# A helical minibinder against a desulfoferrodoxin domain

Let's begin with the surface the binder covers. It is mostly loop, a mix of methionines, prolines, histidines and other side chains, with a short stretch of helix alongside. It belongs to our target, a desulfoferrodoxin ferrous iron-binding domain-containing protein from Candidatus Portnoybacteria.

Here is the target: MLISFPENPEKLTAFEKMHIPAVWLLGSQIKVTVGEKPHLMMPNHFIEWIELYDGEECLARVELRPQQKAEFIVDIGGRVGYFKARALCSQHGLWQSGWR

And here is the starting minibinder, 93 residues long: SKEIEYLQKAAGAVSKAAEAAEEGDDKKFSKYIEEALSYYLAAVKEDPDAKDYTELLLEFLENIEKKRPDGSARKNPSFKKAKRIIEKLKKEN

This is the structural model for those sequences.
């Protein structure tokens, strides 16, 4: 499964903003949304799952269905890490964030 | 945000239109297609950035066409109206 990458990482298109996961550091919590612009969730076109990593360690994964929001929140306590998220779109494949 | 809520409602209406098309219920199909258009236009009125979702909504409508190869969806007056208006807004974006 190939990971999709933005054409210009410094200037994302709206389509890319809807598919590239956004990682938000909120104190003791990380919120992951897909994406910075929320992807609409329909039976034939939705975000199937989101994963959060610290380095190579998968900290959390959510499997999603239509009508759910493409997001989740995880409590990381005092963890200091190097975070990345991945998400699978049913129609547009696998996308990942940059490192946070 | 209020425009994202309207867009999600538009997507929900498209889902219901697809169900109506599968059931052969032309009256419900027209109703939900008109509803989807109304929510989309409300979203755009609330925040023009809602137009960023125009291609996604067109993709949803085109998927209904593919599932109805006899042309019954694309010949429906409400469907033609909705697609025409949304395509016009795509050109303006």

The binder meets this surface with its first and third helices. At each step we alter the working design, our best so far, and compare the variant with it. Every structure, and every rise, fall or tie, is a computed estimate rather than a measurement.

## 1. E59N/N63V

We start with E59N/N63V, and predicted affinity falls sharply. On the binder's third helix, Glu59 hydrogen-bonds to the target's His45, while Asn63 only grazes the target's Asn44. A shorter side chain at 59 may not reach its partner, but the variant cannot be placed reliably, and we cannot separate the two substitutions.

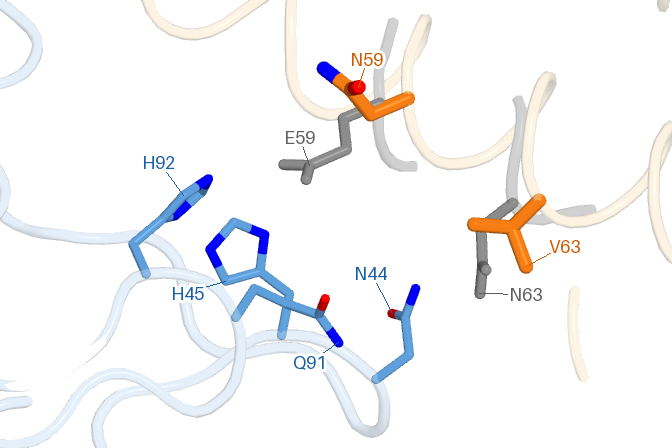
E59N/N63V laid onto the earlier design's pose, with old side chains gray, new ones orange, and target Asn44, His45, Gln91 and His92 blue. These views use one predicted model apiece and draw its polar contacts as dashes; some don't hold up in repeat predictions, and the text doesn't count them.

## 2. Y53M

With Y53M comes a large fall in predicted affinity. The binder's Tyr53, also on the third helix, lies against target Met18, Pro38 and Leu40 and hydrogen-bonds to the Pro38 backbone. Methionine leaves us without a trustworthy model of the complex. It is hydrophobic, but lacks both the ring and the hydroxyl, so either could matter.

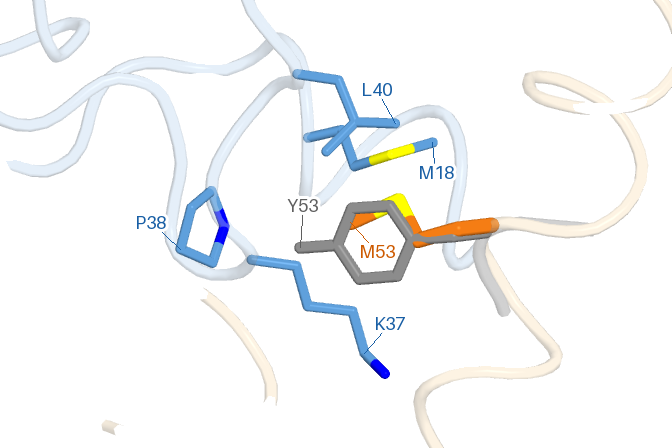
Y53M beside target Met18, Lys37, Pro38 and Leu40.

## 3. Y53R/E59K

Y53R/E59K sends predicted affinity steeply down. Again no dependable binding arrangement emerges. Arginine would bring a charge into the tyrosine's largely nonpolar surroundings, and lysine reverses the charge of the residue that bonds to target His45. Losing the tyrosine could be enough, judging by step 2.

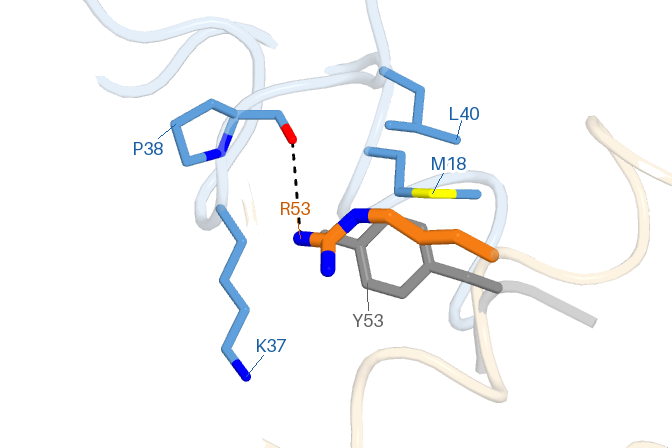
Y53R with target Met18, Lys37, Pro38 and Leu40.

## 4. F60E

Now take F60E: predicted affinity rises by a wide margin. The binder's Phe60 rests against target Met42 and His45. Glutamate keeps the Met42 contact and adds hydrogen bonds to Asn44 itself and to the backbone of Asn44 and His45. The likely lesson is that this loop offers hydrogen-bond donors, which a carboxylate can use and a phenyl ring cannot.

The neighbors adjust too. Binder Leu7 and Leu56 leave the target's Leu40, binder Leu57 picks it up, and Leu56 gains target Met18 and His39. We carry F60E forward.

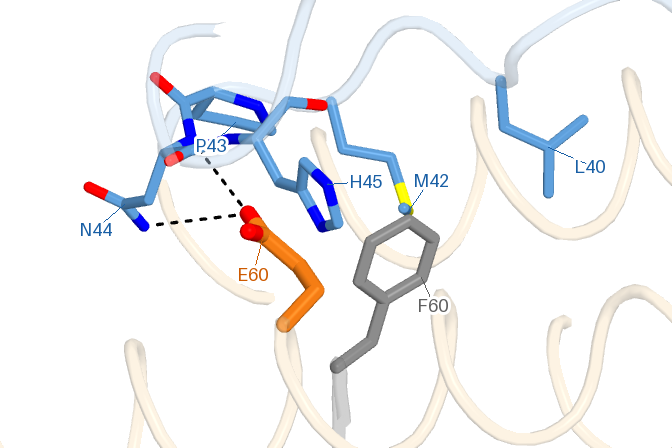
F60E along the target loop of Leu40, Met42, Pro43, Asn44 and His45.

## 5. E59K

On its own, E59K makes predicted affinity fall. In the working design, Glu59 now hydrogen-bonds to target His92, whereas lysine merely brushes His92 and Gln91. The new contacts of binder Leu56 and Leu57 also disappear, though the first helix gains some with target Leu40 and Met41. This edge of the site seems to prefer a hydrogen-bond acceptor.

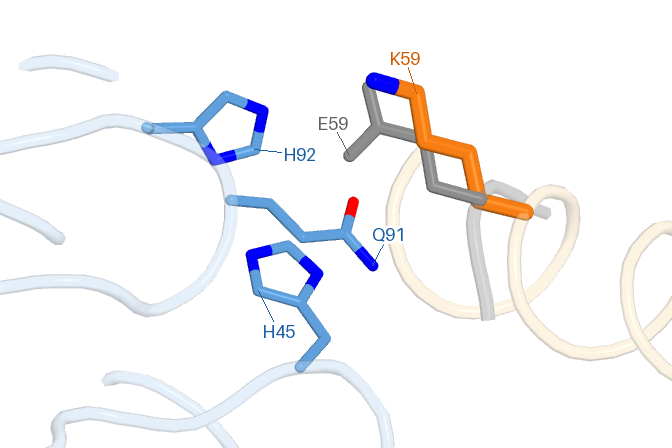
E59K near target His45, Gln91 and His92.

## 6. A18V

Predicted affinity rises with A18V. Here we are on the binder's first helix, where Ala18 hardly reaches the target's Pro43. Valine's extra methyl groups settle against the proline ring, plausibly filling a small nonpolar gap. A18V joins the working design.

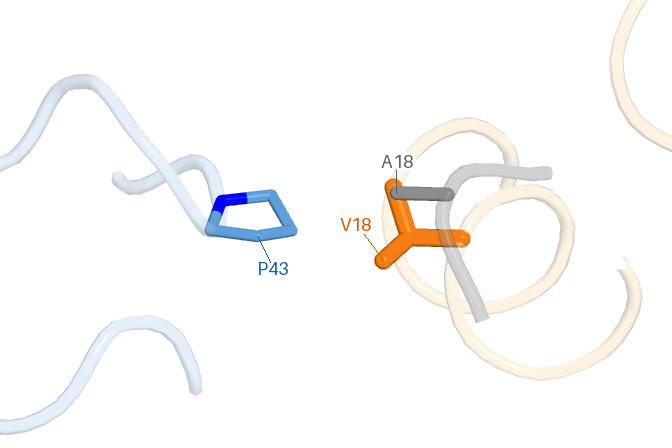
A18V opposite target Pro43.

## 7. Y53V/L57F

For Y53V/L57F, the fall in predicted affinity is large. Valine is probably too short to cover Met18, Pro38 and Leu40 on the target, and it cannot supply the tyrosine's hydrogen bond. Phenylalanine enlarges the binder's Leu57, which at this point only skims target Met42. The variant's placement is too uncertain to show what either does.

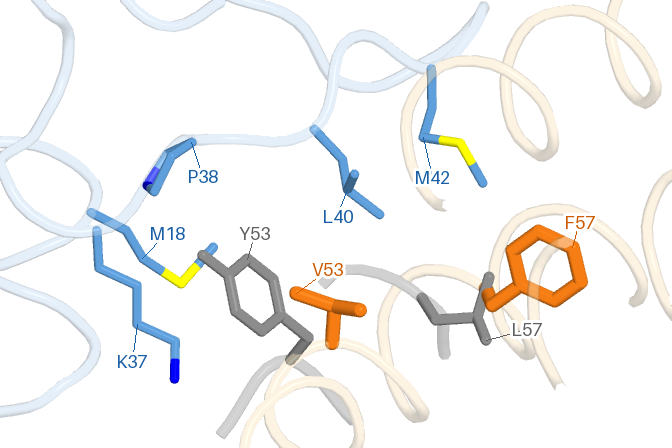
Y53V/L57F with target Met18, Lys37, Pro38, Leu40 and Met42.

## 8. L56S

L56S leaves predicted affinity about where it is. That may surprise you, because the binder's Leu56 sits against target Met18, His39 and His45, while serine makes only glancing contact with Met42 and His45. Apparently a residue can touch much of the site and contribute little. With no gain, we keep leucine.

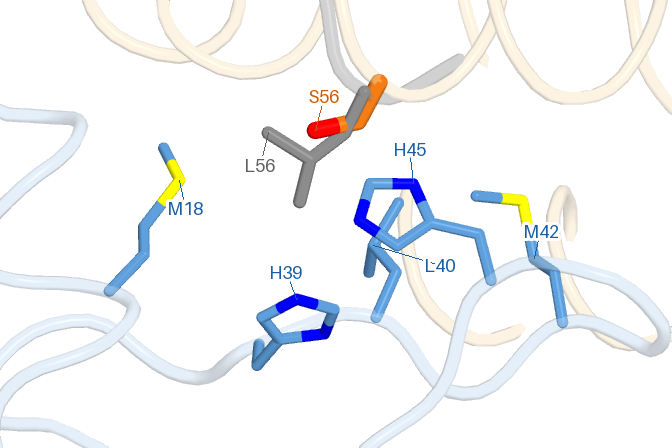
L56S amid target Met18, His39, Leu40, Met42 and His45.

## 9. Y40F/L56M

We make Y40F/L56M, and predicted affinity rises. The flexible methionine keeps the leucine's partners and extends to target Leu40 and Met42, while binder Val14 also comes against Met42. Binder position 40, on the second helix, has no lasting contact with the target as either tyrosine or phenylalanine. It is tempting to credit methionine, but an indirect effect of Phe40 is also possible. Both go forward.

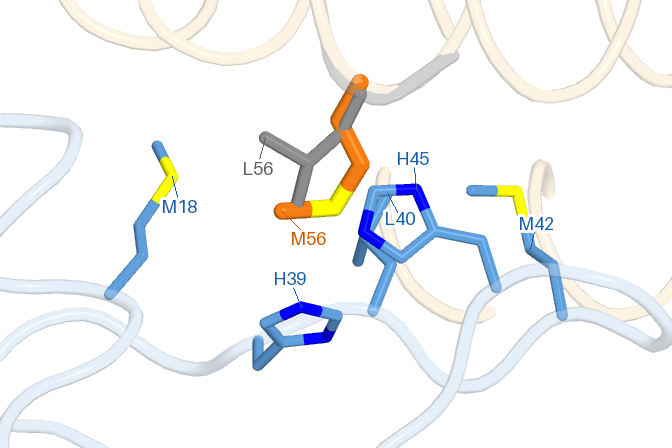
L56M among target Met18, His39, Leu40, Met42 and His45.

## 10. I4A/Y53K

Predicted affinity falls a long way with I4A/Y53K. The binder's Ile4 and Tyr53 both lean on target Pro38. Alanine shortens one, and lysine swaps the other's ring for a charged chain. No credible pose results, as with the earlier replacements of Tyr53, so we learn little about Ile4 itself.

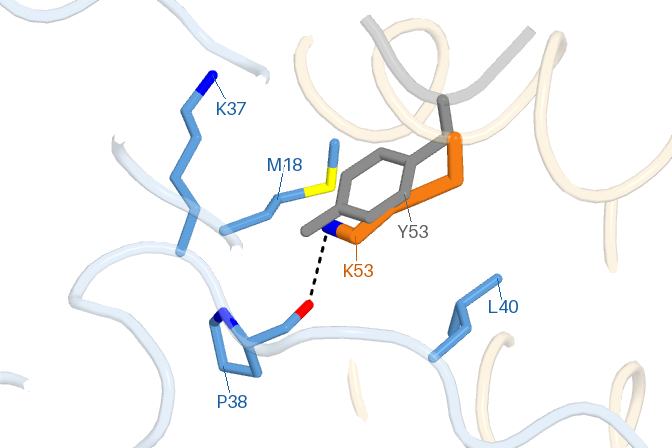
Y53K next to target Met18, Lys37, Pro38 and Leu40.

## 11. E59K

We return to E59K in the current working design, and predicted affinity again falls. The hydrogen bond to target His92 goes, and lysine finds no stable partner. Binder Asn63 also loses its bond to Gln91, while Val14 and Met56 come away from target Met42 and Met18, respectively. So the preference for glutamate holds in both backgrounds.

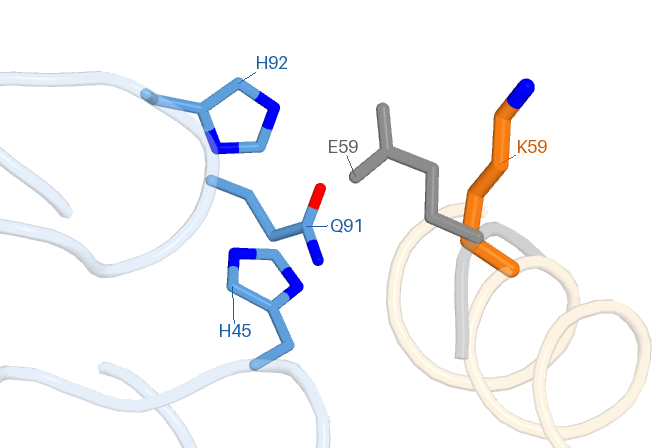
E59K facing target His45, Gln91 and His92.

## 12. Y53F/E59Q

Y53F/E59Q brings a steep fall in predicted affinity. Phenylalanine still meets target Met18 and Leu40, and now Lys37, but loses Pro38 and the backbone hydrogen bond. Glutamine gives up His92 and only grazes His45. Nearby, binder Asn63 switches its bond from Gln91 to Asn44. The tyrosine hydroxyl may well matter, although both substitutions cost a hydrogen bond here.

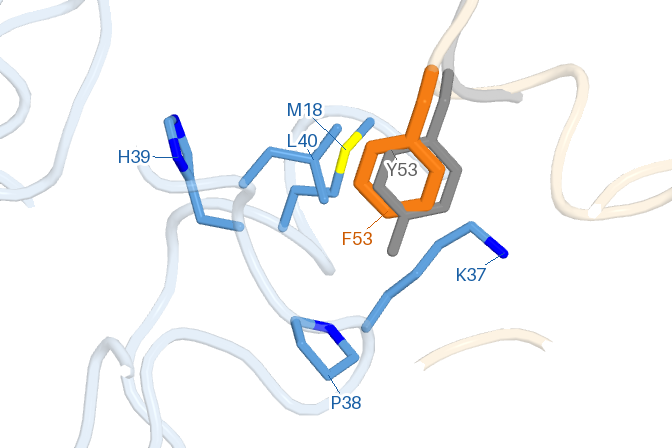
Y53F with target Met18, Lys37, Pro38, His39 and Leu40.

## 13. L57Y

With L57Y, predicted affinity falls. Binder Leu57 by now nestles against target Met42, which the larger tyrosine scarcely contacts. On the first helix, Ala11 and Val14 lose Met42 as well, and Val14 takes over from Ser15 at target Pro43. A bulky ring seems to disturb how the two helices enclose the methionine.

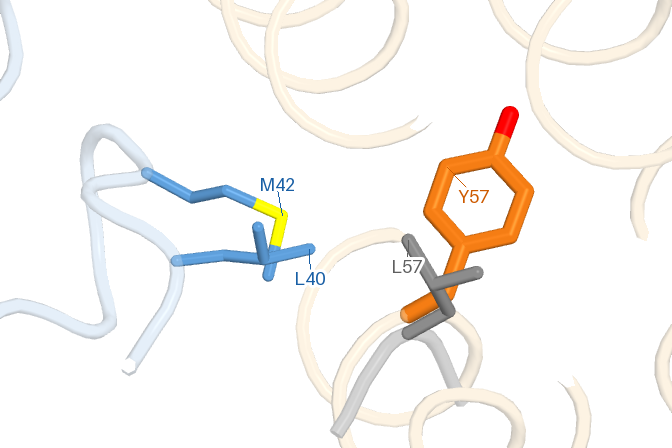
L57Y beside target Leu40 and Met42.

## 14. A11K

Next is A11K, and predicted affinity falls heavily. Binder Ala11 sits against target Met42. Lysine keeps that contact, adds Met41 and even hydrogen-bonds to the backbone of Pro66. But look along the same helix: Ile4, Val14 and Ser15 lose target Pro38, Met42 and Pro43, respectively, although Val14 gains Pro43. The long side chain probably shifts the helix, costing more than its own contacts repay.

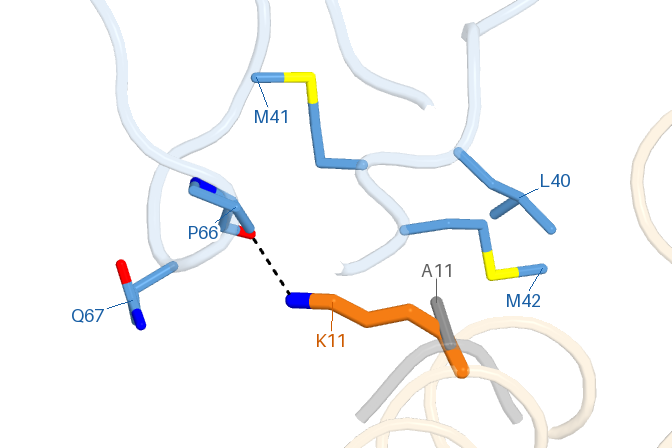
A11K with target Leu40, Met41, Met42, Pro66 and Gln67.

## 15. M56I/E59Q

The pair M56I/E59Q makes predicted affinity fall. Isoleucine retains target Met18 and His45 but gives up His39, Leu40 and Met42. Glutamine this time preserves the hydrogen bond to His92. Serine was tolerated at binder position 56, so reduced contact is a doubtful explanation. Isoleucine's branching or the lost charge at 59 could be responsible.

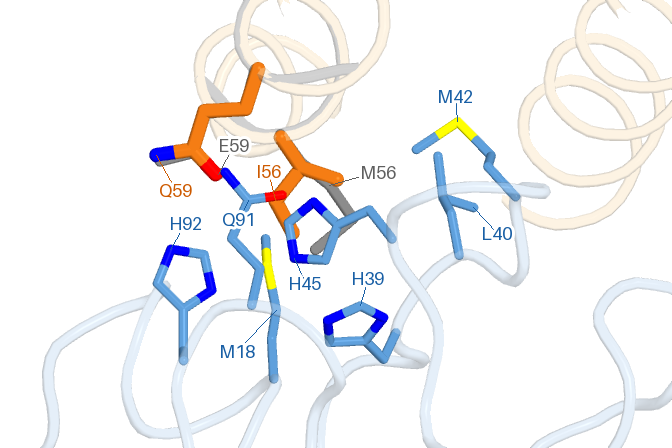
M56I/E59Q with target Met18, His39, Leu40, Met42, His45, Gln91 and His92.

## 16. D52E/E60I

Predicted affinity falls sharply for D52E/E60I. At binder position 52, glutamate preserves aspartate's contact with target Ala14 and its salt bridge to Lys37. At 60, isoleucine keeps only Met42, and the hydrogen bonds to Asn44 and His45 vanish. Binder Asn63 and Lys67 also lose contacts with Gln91 and Asn44, respectively. Together with step 4, this points toward Glu60, though it does not clear D52E.

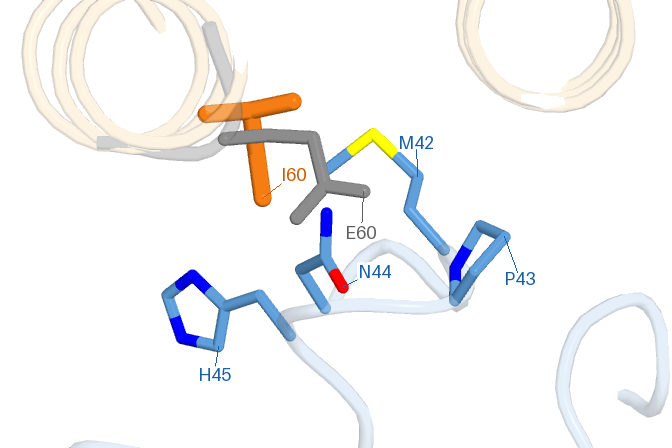
E60I against target Met42, Pro43, Asn44 and His45.

## 17. M56G

With M56G, predicted affinity is essentially unchanged. Glycine trades methionine's broad coverage for faint contact with target Met42 and His45, and binder Ala11 and Val14 lose Met42. The contacts do not explain the tie, but it echoes L56S and cautions us against crediting Met56 for step 9. The working design stays as it is.

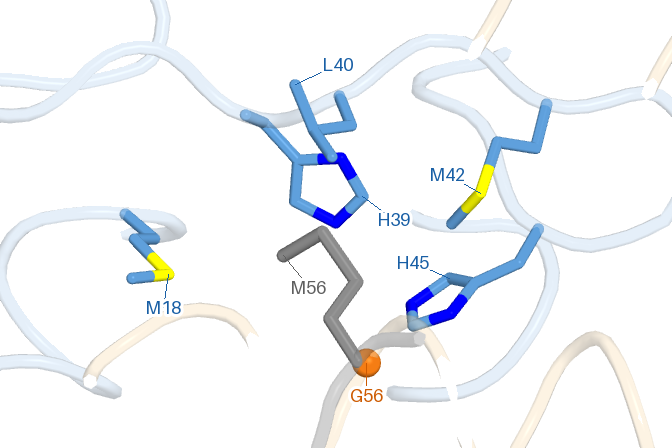
M56G amid target Met18, His39, Leu40, Met42 and His45.

## The resulting design

Our best design comes from step 9 and carries A18V/Y40F/L56M/F60E. Its interface is confidently modelled, and its predicted affinity is far above that of the start.

Here is its sequence: SKEIEYLQKAAGAVSKAVEAAEEGDDKKFSKYIEEALSYFLAAVKEDPDAKDYTEMLLEELENIEKKRPDGSARKNPSFKKAKRIIEKLKKEN

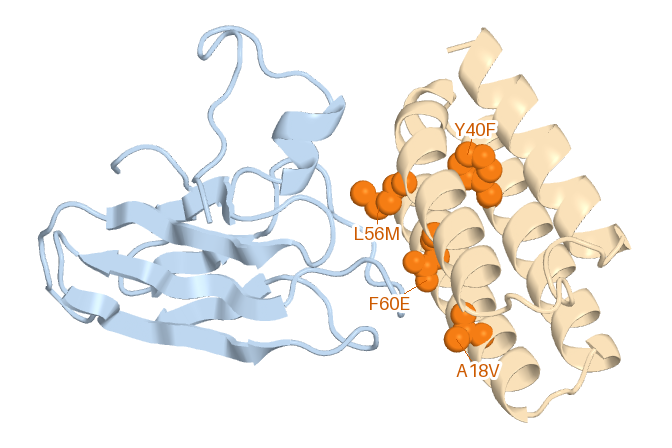
The whole final complex, with the target pale blue, the binder pale orange, and side chains that differ from the start as orange spheres.

## What this target wants

The predictions favor hydrogen bonds to the target's loop backbone, with close nonpolar contact around them. On the binder's third helix, that means tyrosine at 53, covering target Met18 and Leu40 and bonding to Pro38, and glutamate at 60, bonding to Asn44 and His45. Every variant lacking Tyr53 fares far worse, and so does the one that gives Glu60 a nonpolar replacement.

At the edges, they favor glutamate at 59 for target His92. Binder Asp52 pairs with Lys37, and Asn63 and Lys67 bond to Gln91 and Asn44, though none of these is tested alone.

Around the target's Met42 and Pro43, the predictions favor modest nonpolar side chains: alanine at binder position 11, valine at 18 and leucine at 57. They argue against lysine at 11 or 59 and a bulky ring at 57. Position 56 tolerates even serine or glycine despite its many neighbors, so here a long roster of contacts is a poor guide to predicted affinity.